The target was a LysR family transcriptional regulator from Gammaproteobacteria, possibly just one domain of the protein.

Target sequence: MRDDLNAIPVFVTVVESGNFASAAAILHVTRSAVGKTIARLEARLGVALFQRTTRRQLLTEEGEQFYLQCREALERIREAEETLPARQR

Its site comprised a helical stretch from Val12 to Ser17, a loop at Gly18 and Asn19, and a second helical stretch including Ala25 and Ile26. Beside these lay a loop from Arg56 to Leu59 and a helix bearing Tyr67, Arg71 and Arg78. The binder was a 124-residue nanobody, numbered sequentially rather than by an antibody scheme.

Starting nanobody: QVQLQESGGGLVQAGGSLRLSCATSTHLSNFLPVAWFRQAPGKEREFVAVLLWAADNTDYANSVKNRFTISRDNAKNTVYLQMNSLKPEDTAVYYCAARSRLGSGYSPEDFDNWGQGTQVTVSS

Modelled complex:
Amino acid sequence: MRDDLNAIPVFVTVVESGNFASAAAILHVTRSAVGKTIARLEARLGVALFQRTTRRQLLTEEGEQFYLQCREALERIREAEETLPARQR
Amino acid sequence: QVQLQESGGGLVQAGGSLRLSCATSTHLSNFLPVAWFRQAPGKEREFVAVLLWAADNTDYANSVKNRFTISRDNAKNTVYLQMNSLKPEDTAVYYCAARSRLGSGYSPEDFDNWGQGTQVTVSS
């Protein structure tokens, strides 16, 4: 359903804070909830976003591309929200 | 070439307040995440606060939680650090820095773009 859109902010936060624990603290959820959210996102996309064999949250090549695209898309949404009244006038 | 510029430092009595500014040379979103670090004489730079691009989420060092607030003004390409209830222990040079590399935590090594710093002195 719409849980996929909620996963994008979680993913971006993990990337920017550098690990699952920091993202969990920032988002006021458990580390387990962050991990499950990322796992569901990777399953839905059919790709790994983080490297599976390391303790650090290193991005895969797909993860880096996806992060940059997610950030760009979210920025456009924010800009659209900020400029809607100006466009009507 | 200075891409980040701090201002607003100064001398203040304990219990007082200051607001620091970090102006970016281009659109602020190109610099986020932006963090404040501080360095007291004889000590290493330590993390103070960060503003993430993601939903403007923030994080703080335990020593400053509930006293300091990081925020931004997109129209002015500026990140602010509002410092309340200042203590002599907050005396330091404060730096803003932009993260250009994805890494672990908020270590200075993950920030490639630094301002020149602004002095904050809190007298007892």
């Amino acid at each position: 359903m719409r849980d996929d859109l909620n996963a994008i902010p979680v993913f971006v936060t993990v990337v920017e804070s550098g690990n699952f624990a920091s993202a969990a603290a920032i988002l006021h959820v458990t580390r387990s909830a962050v991990g499950k959210t990322i796992a569901r996102l990777e399953a839905r996309l059919g790709v790994a976003l983080f490297q599976r064999t390391t303790r650090r949250q290193l991005l895969t090549e797909e993860g880096e591309q996806f992060y940059l695209q997610c950030r760009e898309a979210l920025e456009r949404i924010r800009e659209a929200e900020e400029t809607l009244p100006a466009r009507q006038r | 070439q200075v891409q980040l510029q701090e201002s607003g430092g100064g001398l203040v009595q304990a219990g007082g307040s200051l607001r620091l500014s970090c102006a970016t040379s281009t659109h602020l979103s190109n610099f986020l995440p932006v963090a404040w670090f501080r360095q007291a004489p004889g000590k290493e730079r330590e993390f103070v606060a960060v503003l993430l691009w993601a939903a403007d989420n923030t994080d703080y060092a335990n020593s400053v939680k509930n006293r300091f607030t990081i925020s931004r003004d997109n129209a002015k390409n500026t990140v602010y650090l509002q410092m309340n209830s200042l203590k002599p222990e907050d005396t330091a040079v404060y730096y803003c820095a932009a993260r250009s590399r994805l890494g672990s935590g908020y270590s200075p090594e993950d920030f490639d773009n630094w301002g020149q710093g602004t002095q904050v002195t809190v007298s007892s």

All structures and outcomes here were computed, and none was measured in an assay. A script chose substitutions in the binder, and each mutant was compared with the parent sequence, meaning the best design up to that point.

## Mutant 1

W53I/D59Y/Y106F was computed to be strongly favorable and became the parent sequence. In CDR2, Trp53 had lain against target Val12, Arg71, Leu74 and Glu75. Ile53 gave up these contacts, keeping only a backbone hydrogen bond to target Glu16. Tyr59 covered target Ala25 as well as Ile26, which Asp59 had already touched, and CDR3 Phe106 added target Ile26 to its contact with Ser17. Binder Leu52 also gained target Thr13 and Ser17. Aromatic rings plausibly suited this nonpolar patch better than a carboxylate, though no single substitution could be credited.

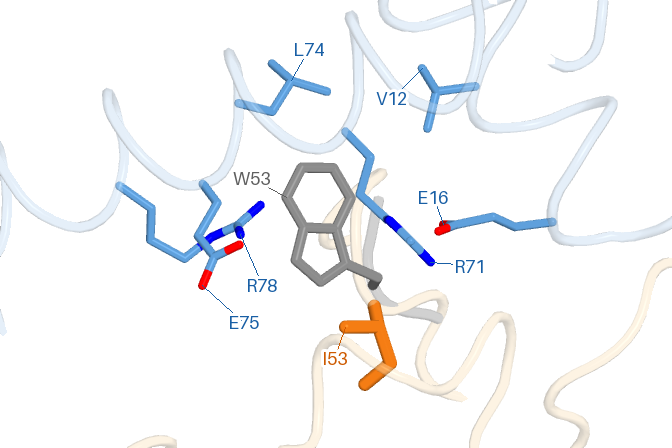
W53I, with the old side chain in gray, the new one in orange and target residues, including Glu16, Arg71 and Glu75, in blue. These views use one predicted model apiece and draw its polar contacts as dashes; some don't hold up in repeat predictions, and the text doesn't count them.

## Mutant 2

S29L/G105V was predicted to be severely damaging, and no reliable complex emerged. In the parent sequence, CDR1 Ser29 and CDR3 Gly105 made backbone hydrogen bonds to target Arg71 and Ser17, respectively. Larger side chains can disturb such bonds by altering a loop's shape, but the cause here remained unresolved.

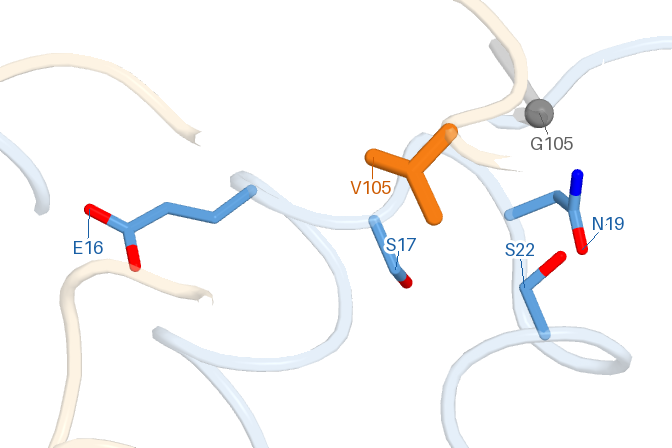
G105V laid onto the parent pose, near target Ser17 and Asn19.

## Mutant 3

L32S/F106N was expected to reduce affinity greatly. Binder Leu32 had touched target Val15 and Glu16, whereas serine reached only Glu16. Asn106 lost the phenyl ring's contacts with target Ser17 and Ile26 and merely grazed Glu16, and the pose shifted. Exchanging two hydrophobic side chains for small polar ones probably removed useful packing.

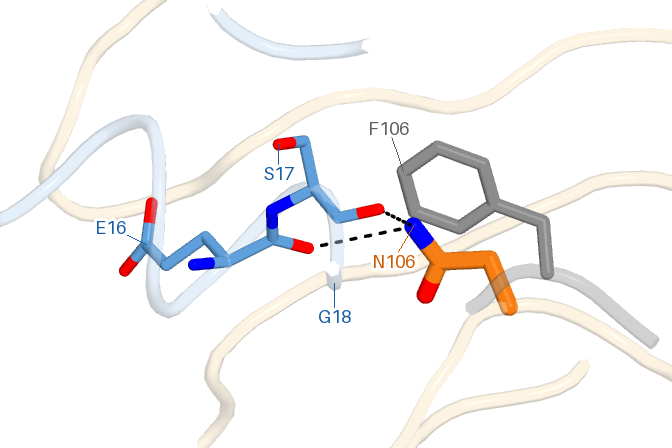
F106N near target Glu16 and Ser17, with the old binder laid onto the new pose.

## Mutant 4

For A55V/G105F, the computed outcome was strongly unfavorable. Val55 kept its backbone bond to target Glu16 and its contact with Val12, but lost Thr13. Phe105 kept the bond to target Ser17 and added packing on Ser17, Ser22 and Ile26. Meanwhile, binder Leu52 lost target Thr13, and binder Phe106 lost target Ser17. The added bulk may have displaced neighbors that already fitted well.

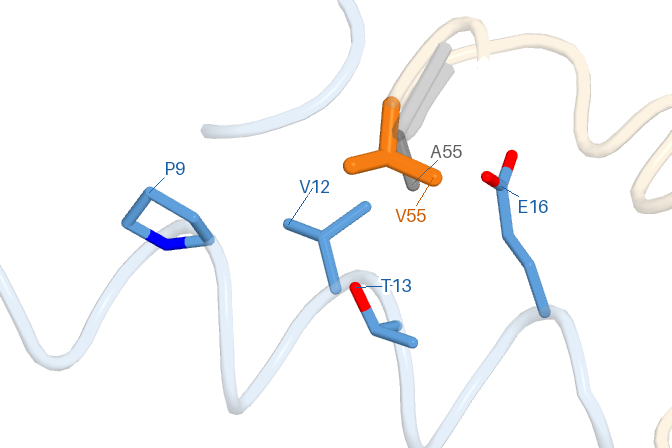
A55V beside target Val12, Thr13 and Glu16.

## Mutant 5

P33E/A54Y/Y59F was predicted to be highly damaging and gave no dependable pose. Binder Pro33 had grazed target Glu16, so a glutamate there risked repulsion. Tyrosine may have crowded position 54, where alanine sat against target Arg71 and made backbone bonds to Glu16 and Arg78. The effect of removing the hydroxyl from binder Tyr59 could not be separated out.

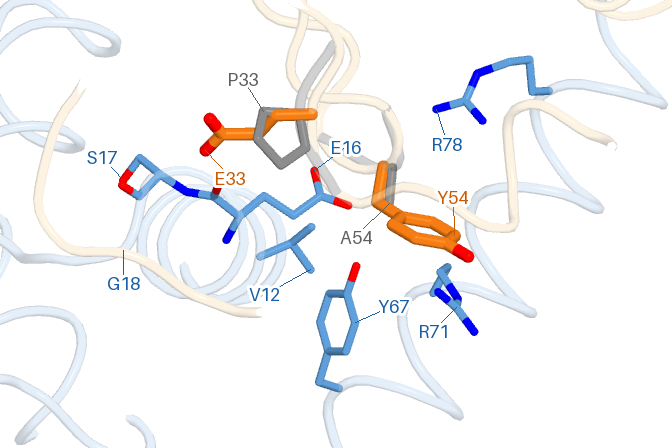
A54Y and P33E laid onto the parent pose, near target Glu16, Arg71 and Arg78.

## Mutant 6

L102Y/S104D was expected to enhance affinity and was carried forward as the parent sequence. In CDR3, Leu102 had touched only target Leu59. Tyr102 spread across target Val15, Gln57, Leu58 and Leu59 and hydrogen-bonded to the Gln57 backbone. Ser104 had rested on target Gly18, while Asp104 formed a salt bridge with target Arg56. Both changes looked complementary: a ring with a polar tip met nonpolar side chains and exposed backbone, and an acid met a base.

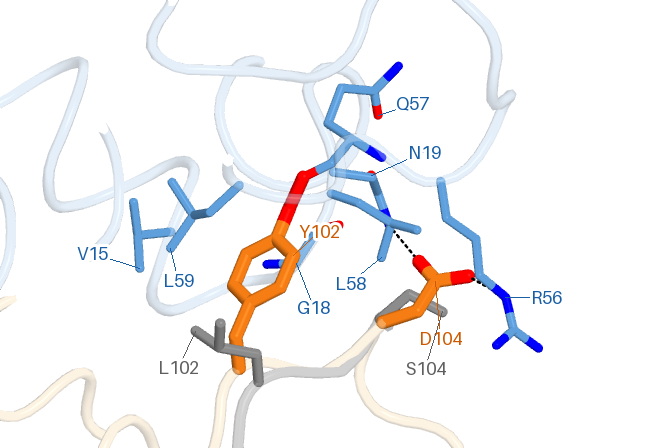
L102Y and S104D with target Val15, Arg56, Gln57, Leu58 and Leu59.

## Mutant 7

S29R/G103Y was computed to be very unfavorable, with no credible docking. Arginine at binder position 29 would have put a positive charge near target Arg71, the partner of the Ser29 backbone. Binder Gly103 had hardly met target Gly18, so its contribution may have been loop flexibility.

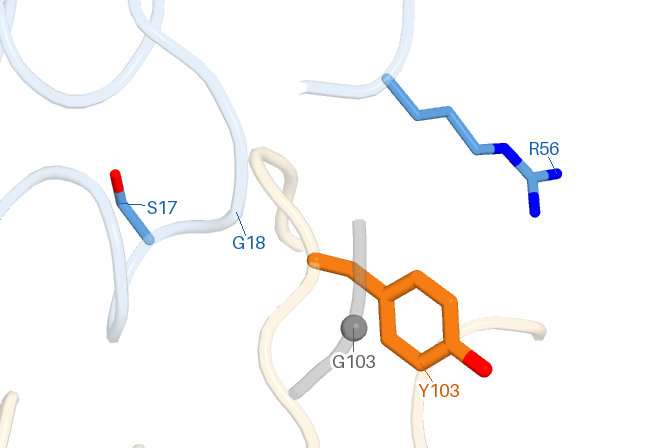
G103Y laid onto the parent pose, near target Gly18 and Arg56.

## Mutant 8

N57R/G105L was predicted to be tolerated, with essentially no change, so the parent sequence stayed. Arg57 extended the asparagine's contact with target Ile26 to Leu27. Leu105 preserved the backbone bond to target Ser17 and packed against that residue, and binder Asp110 gained a salt bridge with target Arg56. However, binder Phe106 lost both its contacts, perhaps cancelling the gains. Glycine was evidently not indispensable at position 105.

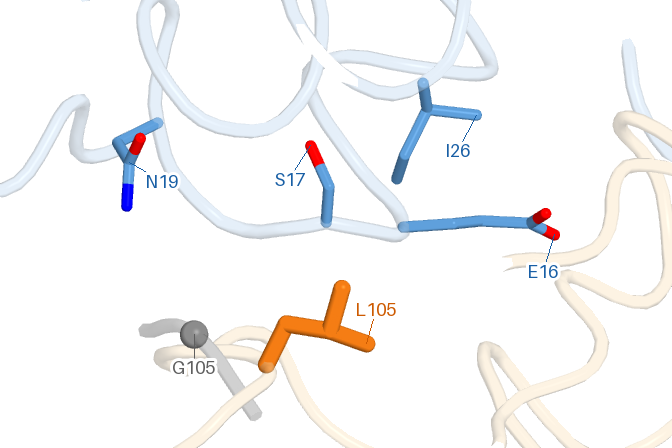
G105L beside target Ser17 and Ile26.

## Mutant 9

A large reduction in affinity was expected for L52F/Y102A, which could not be placed confidently on the target. Binder Leu52 had nestled among target Thr13, Glu16, Ser17 and Ile26, where a phenyl ring may not have fitted. Alanine at position 102 was too short to replace the tyrosine's broad contact with the target loop.

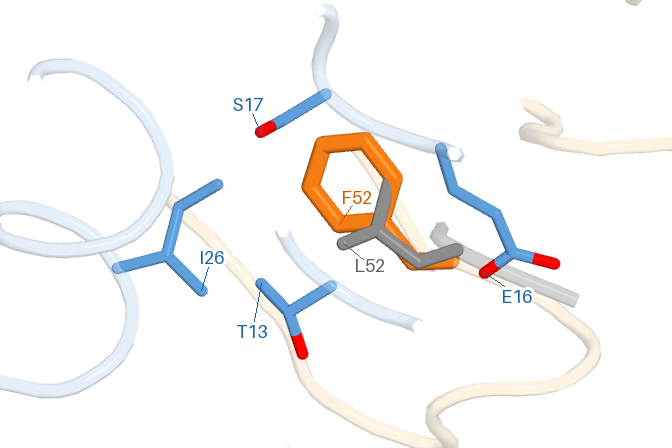
L52F among target Thr13, Glu16, Ser17 and Ile26.

## Mutant 10

L32T/G103Y was predicted to be severely damaging. Binder Leu32 had spanned target Val15, Glu16 and Tyr67, but threonine retained only Glu16. Tyr103, like glycine, scarcely touched target Gly18, and binder Tyr102 lost its bond to the target Gln57 backbone. As with serine, a shorter polar residue at position 32 appeared to sacrifice packing, although G103Y could also have been responsible.

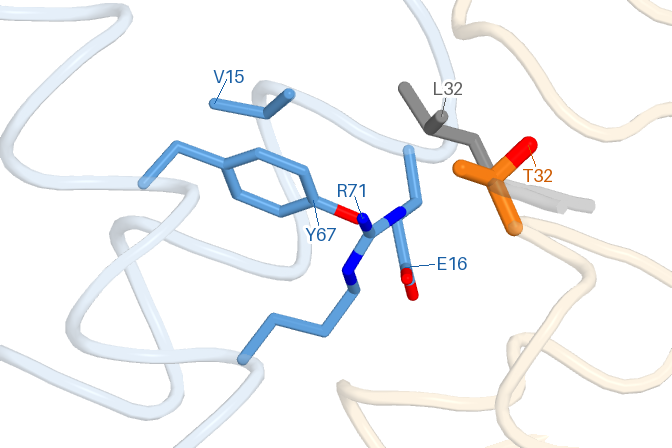
L32T near target Val15, Glu16 and Tyr67.

## Mutant 11

S29Y/L52I was computed to be strongly unfavorable and yielded no trustworthy complex. It put a large ring where binder Ser29 bonded to target Arg71, and moved the side-chain branch at position 52 closer to the backbone. Isoleucine is as hydrophobic as leucine, so any harm from that substitution probably came from shape.

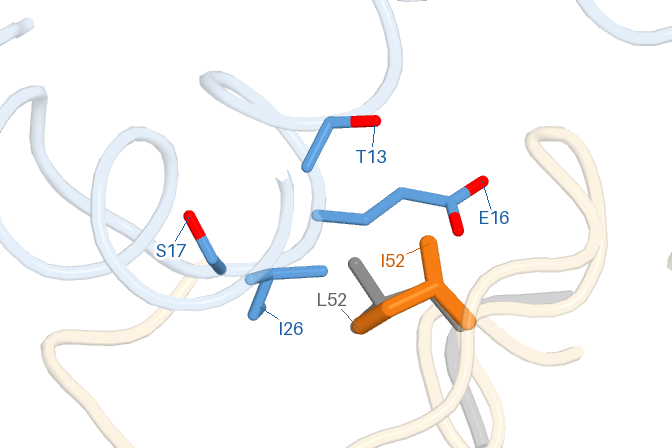
L52I among target Thr13, Glu16, Ser17 and Ile26.

## Mutant 12

A54D/Y102F/D104K was expected to reduce affinity sharply, and its pose was uncertain. Asp54 brought a negative charge to a position whose backbone bonded to target Glu16. Phe102 lacked the hydroxyl that probably bonded to the target Gln57 backbone, and Lys104 replaced the partner of target Arg56 with a like charge. Any of these could have contributed.

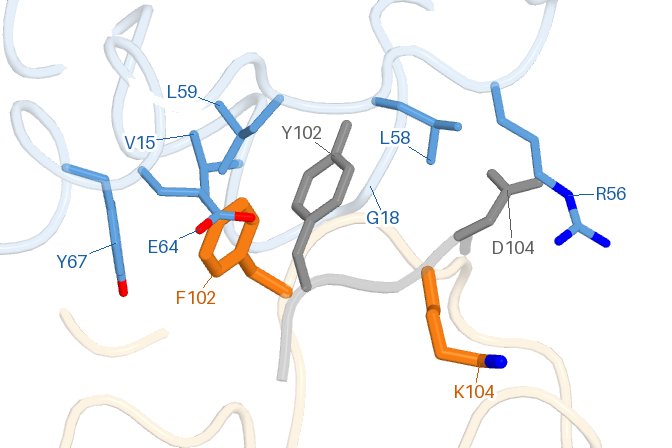
Y102F and D104K laid onto the parent pose, near target Arg56, Leu58 and Leu59.

## Mutant 13

Y59D/Y102G was predicted to be highly damaging, leaving no convincing binding mode. It removed the binder ring covering target Ala25 and Ile26, along with the one covering target Val15 and Gln57 to Leu59. Neither aspartate nor glycine offered comparable nonpolar surface.

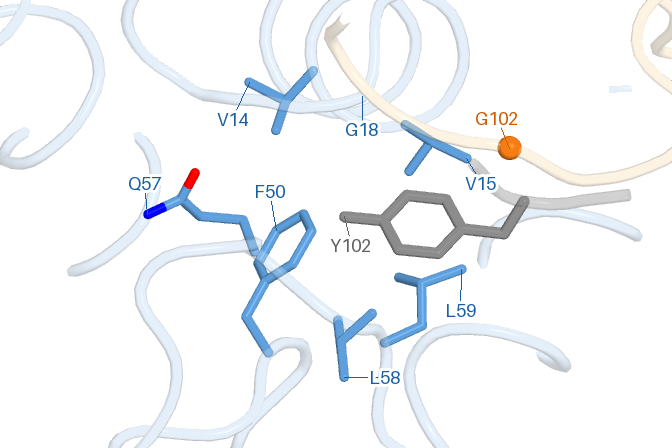
Y102G laid onto the parent pose, near target Val15, Gln57, Leu58 and Leu59.

## Mutant 14

N57L/F106Y was computed to be unfavorable. Leu57 added target Thr13 and Leu27 to the asparagine's contact with Ile26. Tyr106 kept target Ser17 but lost Ile26, and the backbone bond between binder Gly105 and target Ser17 disappeared. The extra hydroxyl may have unsettled this part of CDR3, outweighing the new packing.

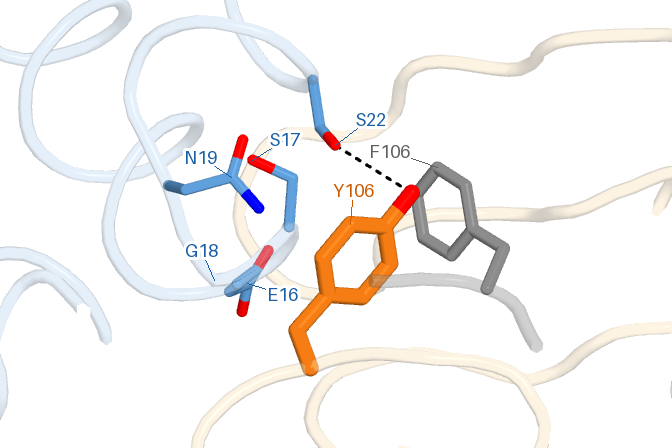
F106Y near target Ser17 and Ser22, with the old binder laid onto the new pose.

## Mutant 15

With N57H/T58A/R99K, affinity was expected to fall greatly. His57 touched target Leu27 in addition to Ile26, while Ala58 lost the threonine's marginal contact with target Ile26. Binder Arg99 had hydrogen-bonded to the target Glu16 backbone, but lysine made no stable contact. Binder Tyr102 also lost target Leu58 and its bond to Gln57. Arginine's reach and hydrogen-bonding geometry may have mattered more than its charge.

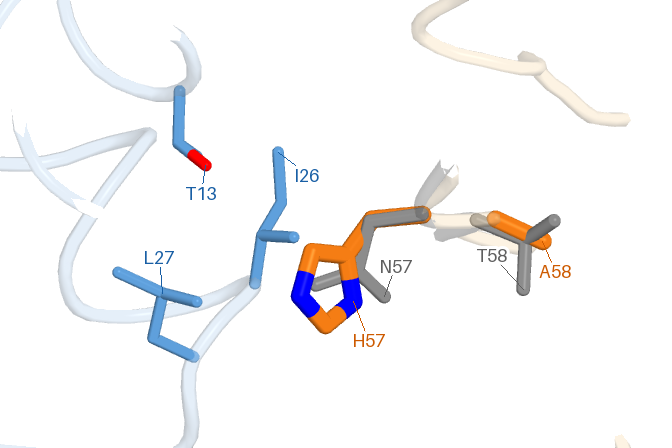
N57H and T58A near target Thr13, Ile26 and Leu27.

## Mutant 16

Y59D/D104S was computed to be very unfavorable and had no reliable pose. Both substitutions restored starting residues, removing the ring on target Ala25 and Ile26 and the acid paired with target Arg56. Since an earlier parent sequence had docked with Ser104, the loss of binder Tyr59 was the stronger suspect.

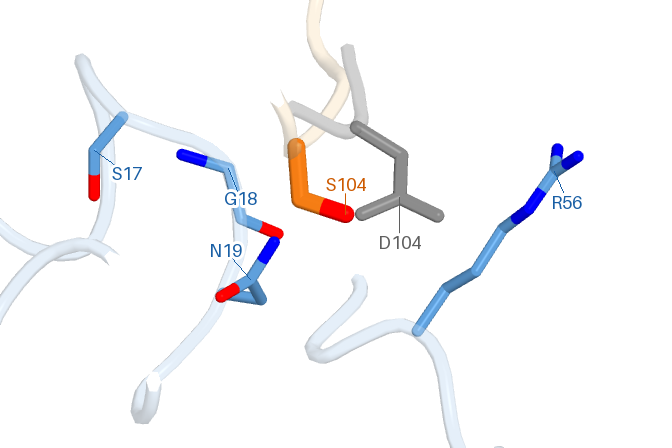
D104S laid onto the parent pose, near target Asn19 and Arg56.

## Mutant 17

L52I/G105Q was predicted to be severely damaging, and the model settled on no clear complex. Binder Gly105 had bonded to the target Ser17 backbone, a bond that leucine had preserved. Suspicion therefore leaned toward the fit of Ile52 between target Thr13 and Ile26, though glutamine was not cleared.

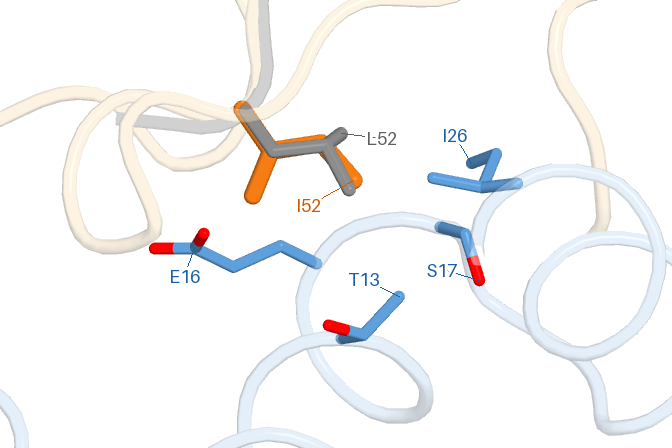
L52I laid onto the parent pose, among target Thr13, Glu16, Ser17 and Ile26.

## Mutant 18

L52F/I53A was expected to reduce affinity greatly and likewise lacked a dependable pose. Binder Ile53 had engaged target Glu16 through its backbone, which alanine could in principle also do. Crowding by Phe52 in the space leucine had filled seemed likelier, but Ile53 might also have supported the shape of CDR2.

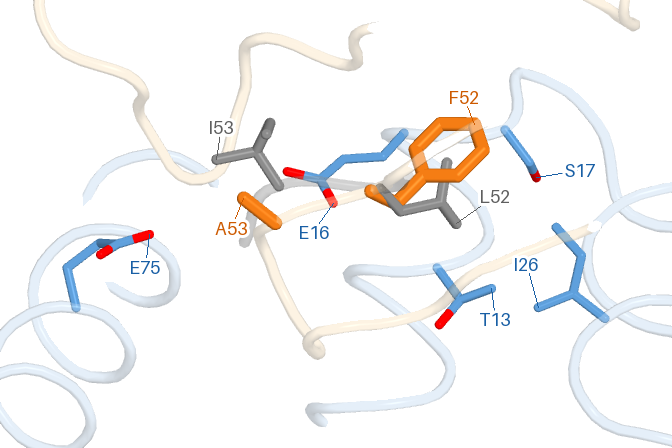
L52F and I53A laid onto the parent pose, near target Thr13, Glu16 and Ile26.

## Mutant 19

P33T/D110E was predicted to be advantageous and was kept. Where binder Pro33 had only brushed target Glu16, threonine hydrogen-bonded to its backbone. Unlike proline, threonine can donate hydrogen bonds. Binder Asp110 had made no lasting contact, and the longer Glu110 just reached target Arg56. The new bond was the more evident explanation, although the substitutions were not tested separately.

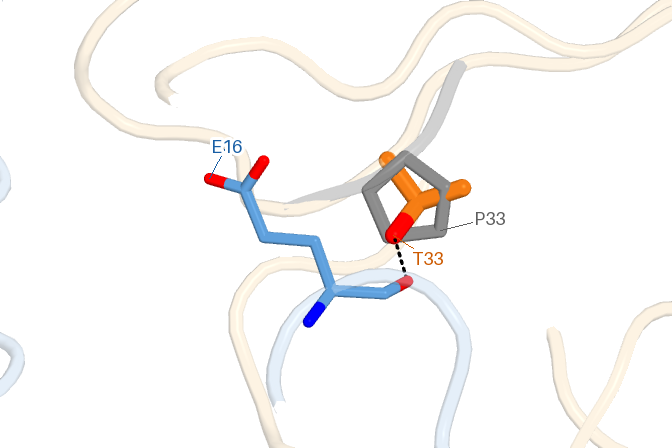
P33T beside target Glu16.

## The resulting design

The best design overall was mutant 19, which carried P33T/W53I/D59Y/L102Y/S104D/Y106F/D110E. Its modelled interface was confident, and it was computed to be far more favorable than the starting nanobody.

Final sequence: QVQLQESGGGLVQAGGSLRLSCATSTHLSNFLTVAWFRQAPGKEREFVAVLLIAADNTYYANSVKNRFTISRDNAKNTVYLQMNSLKPEDTAVYYCAARSRYGDGFSPEEFDNWGQGTQVTVSS

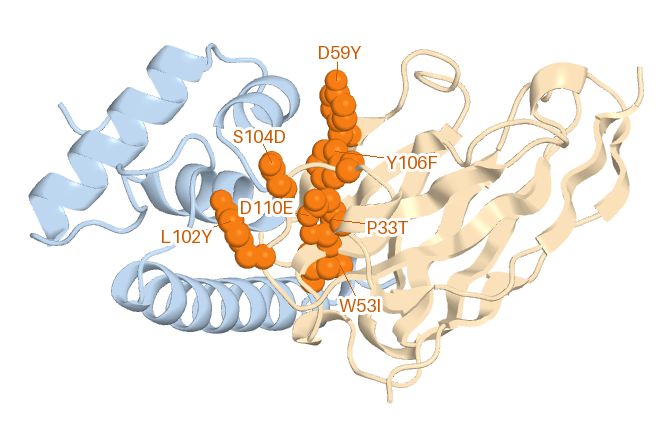
The whole final complex, with the target in pale blue, the binder in pale orange and side chains that differ from the start as orange spheres.

The predictions favored a binder that surrounded target Glu16 with hydrogen bonds, made by the backbone of binder residues 53 to 55 and by Thr33 and Arg99. Further backbone bonds joined binder Ser29, Ala54 and Gly105 to target Arg71, Arg78 and Ser17, respectively. Around these, the predictions favored leucine at binder positions 32 and 52, and the rings of Tyr59 and Phe106 against target Ile26. In CDR3 they favored tyrosine at 102, lying on target Val15 and Gln57 to Leu59, and an acid at 104 facing target Arg56.

Because substitutions always came in groups, the cautions were inferences. The predictions argued against reshaping binder Leu52, shortening Leu32, removing the rings at 59, 102 or 106, enlarging Ser29, Ala54 or Gly103, and replacing Arg99 or Asp104 with lysine. Binder positions 57 and 105 could accept larger residues in one pairing, but their extra contacts brought no predicted gain when established ones were lost.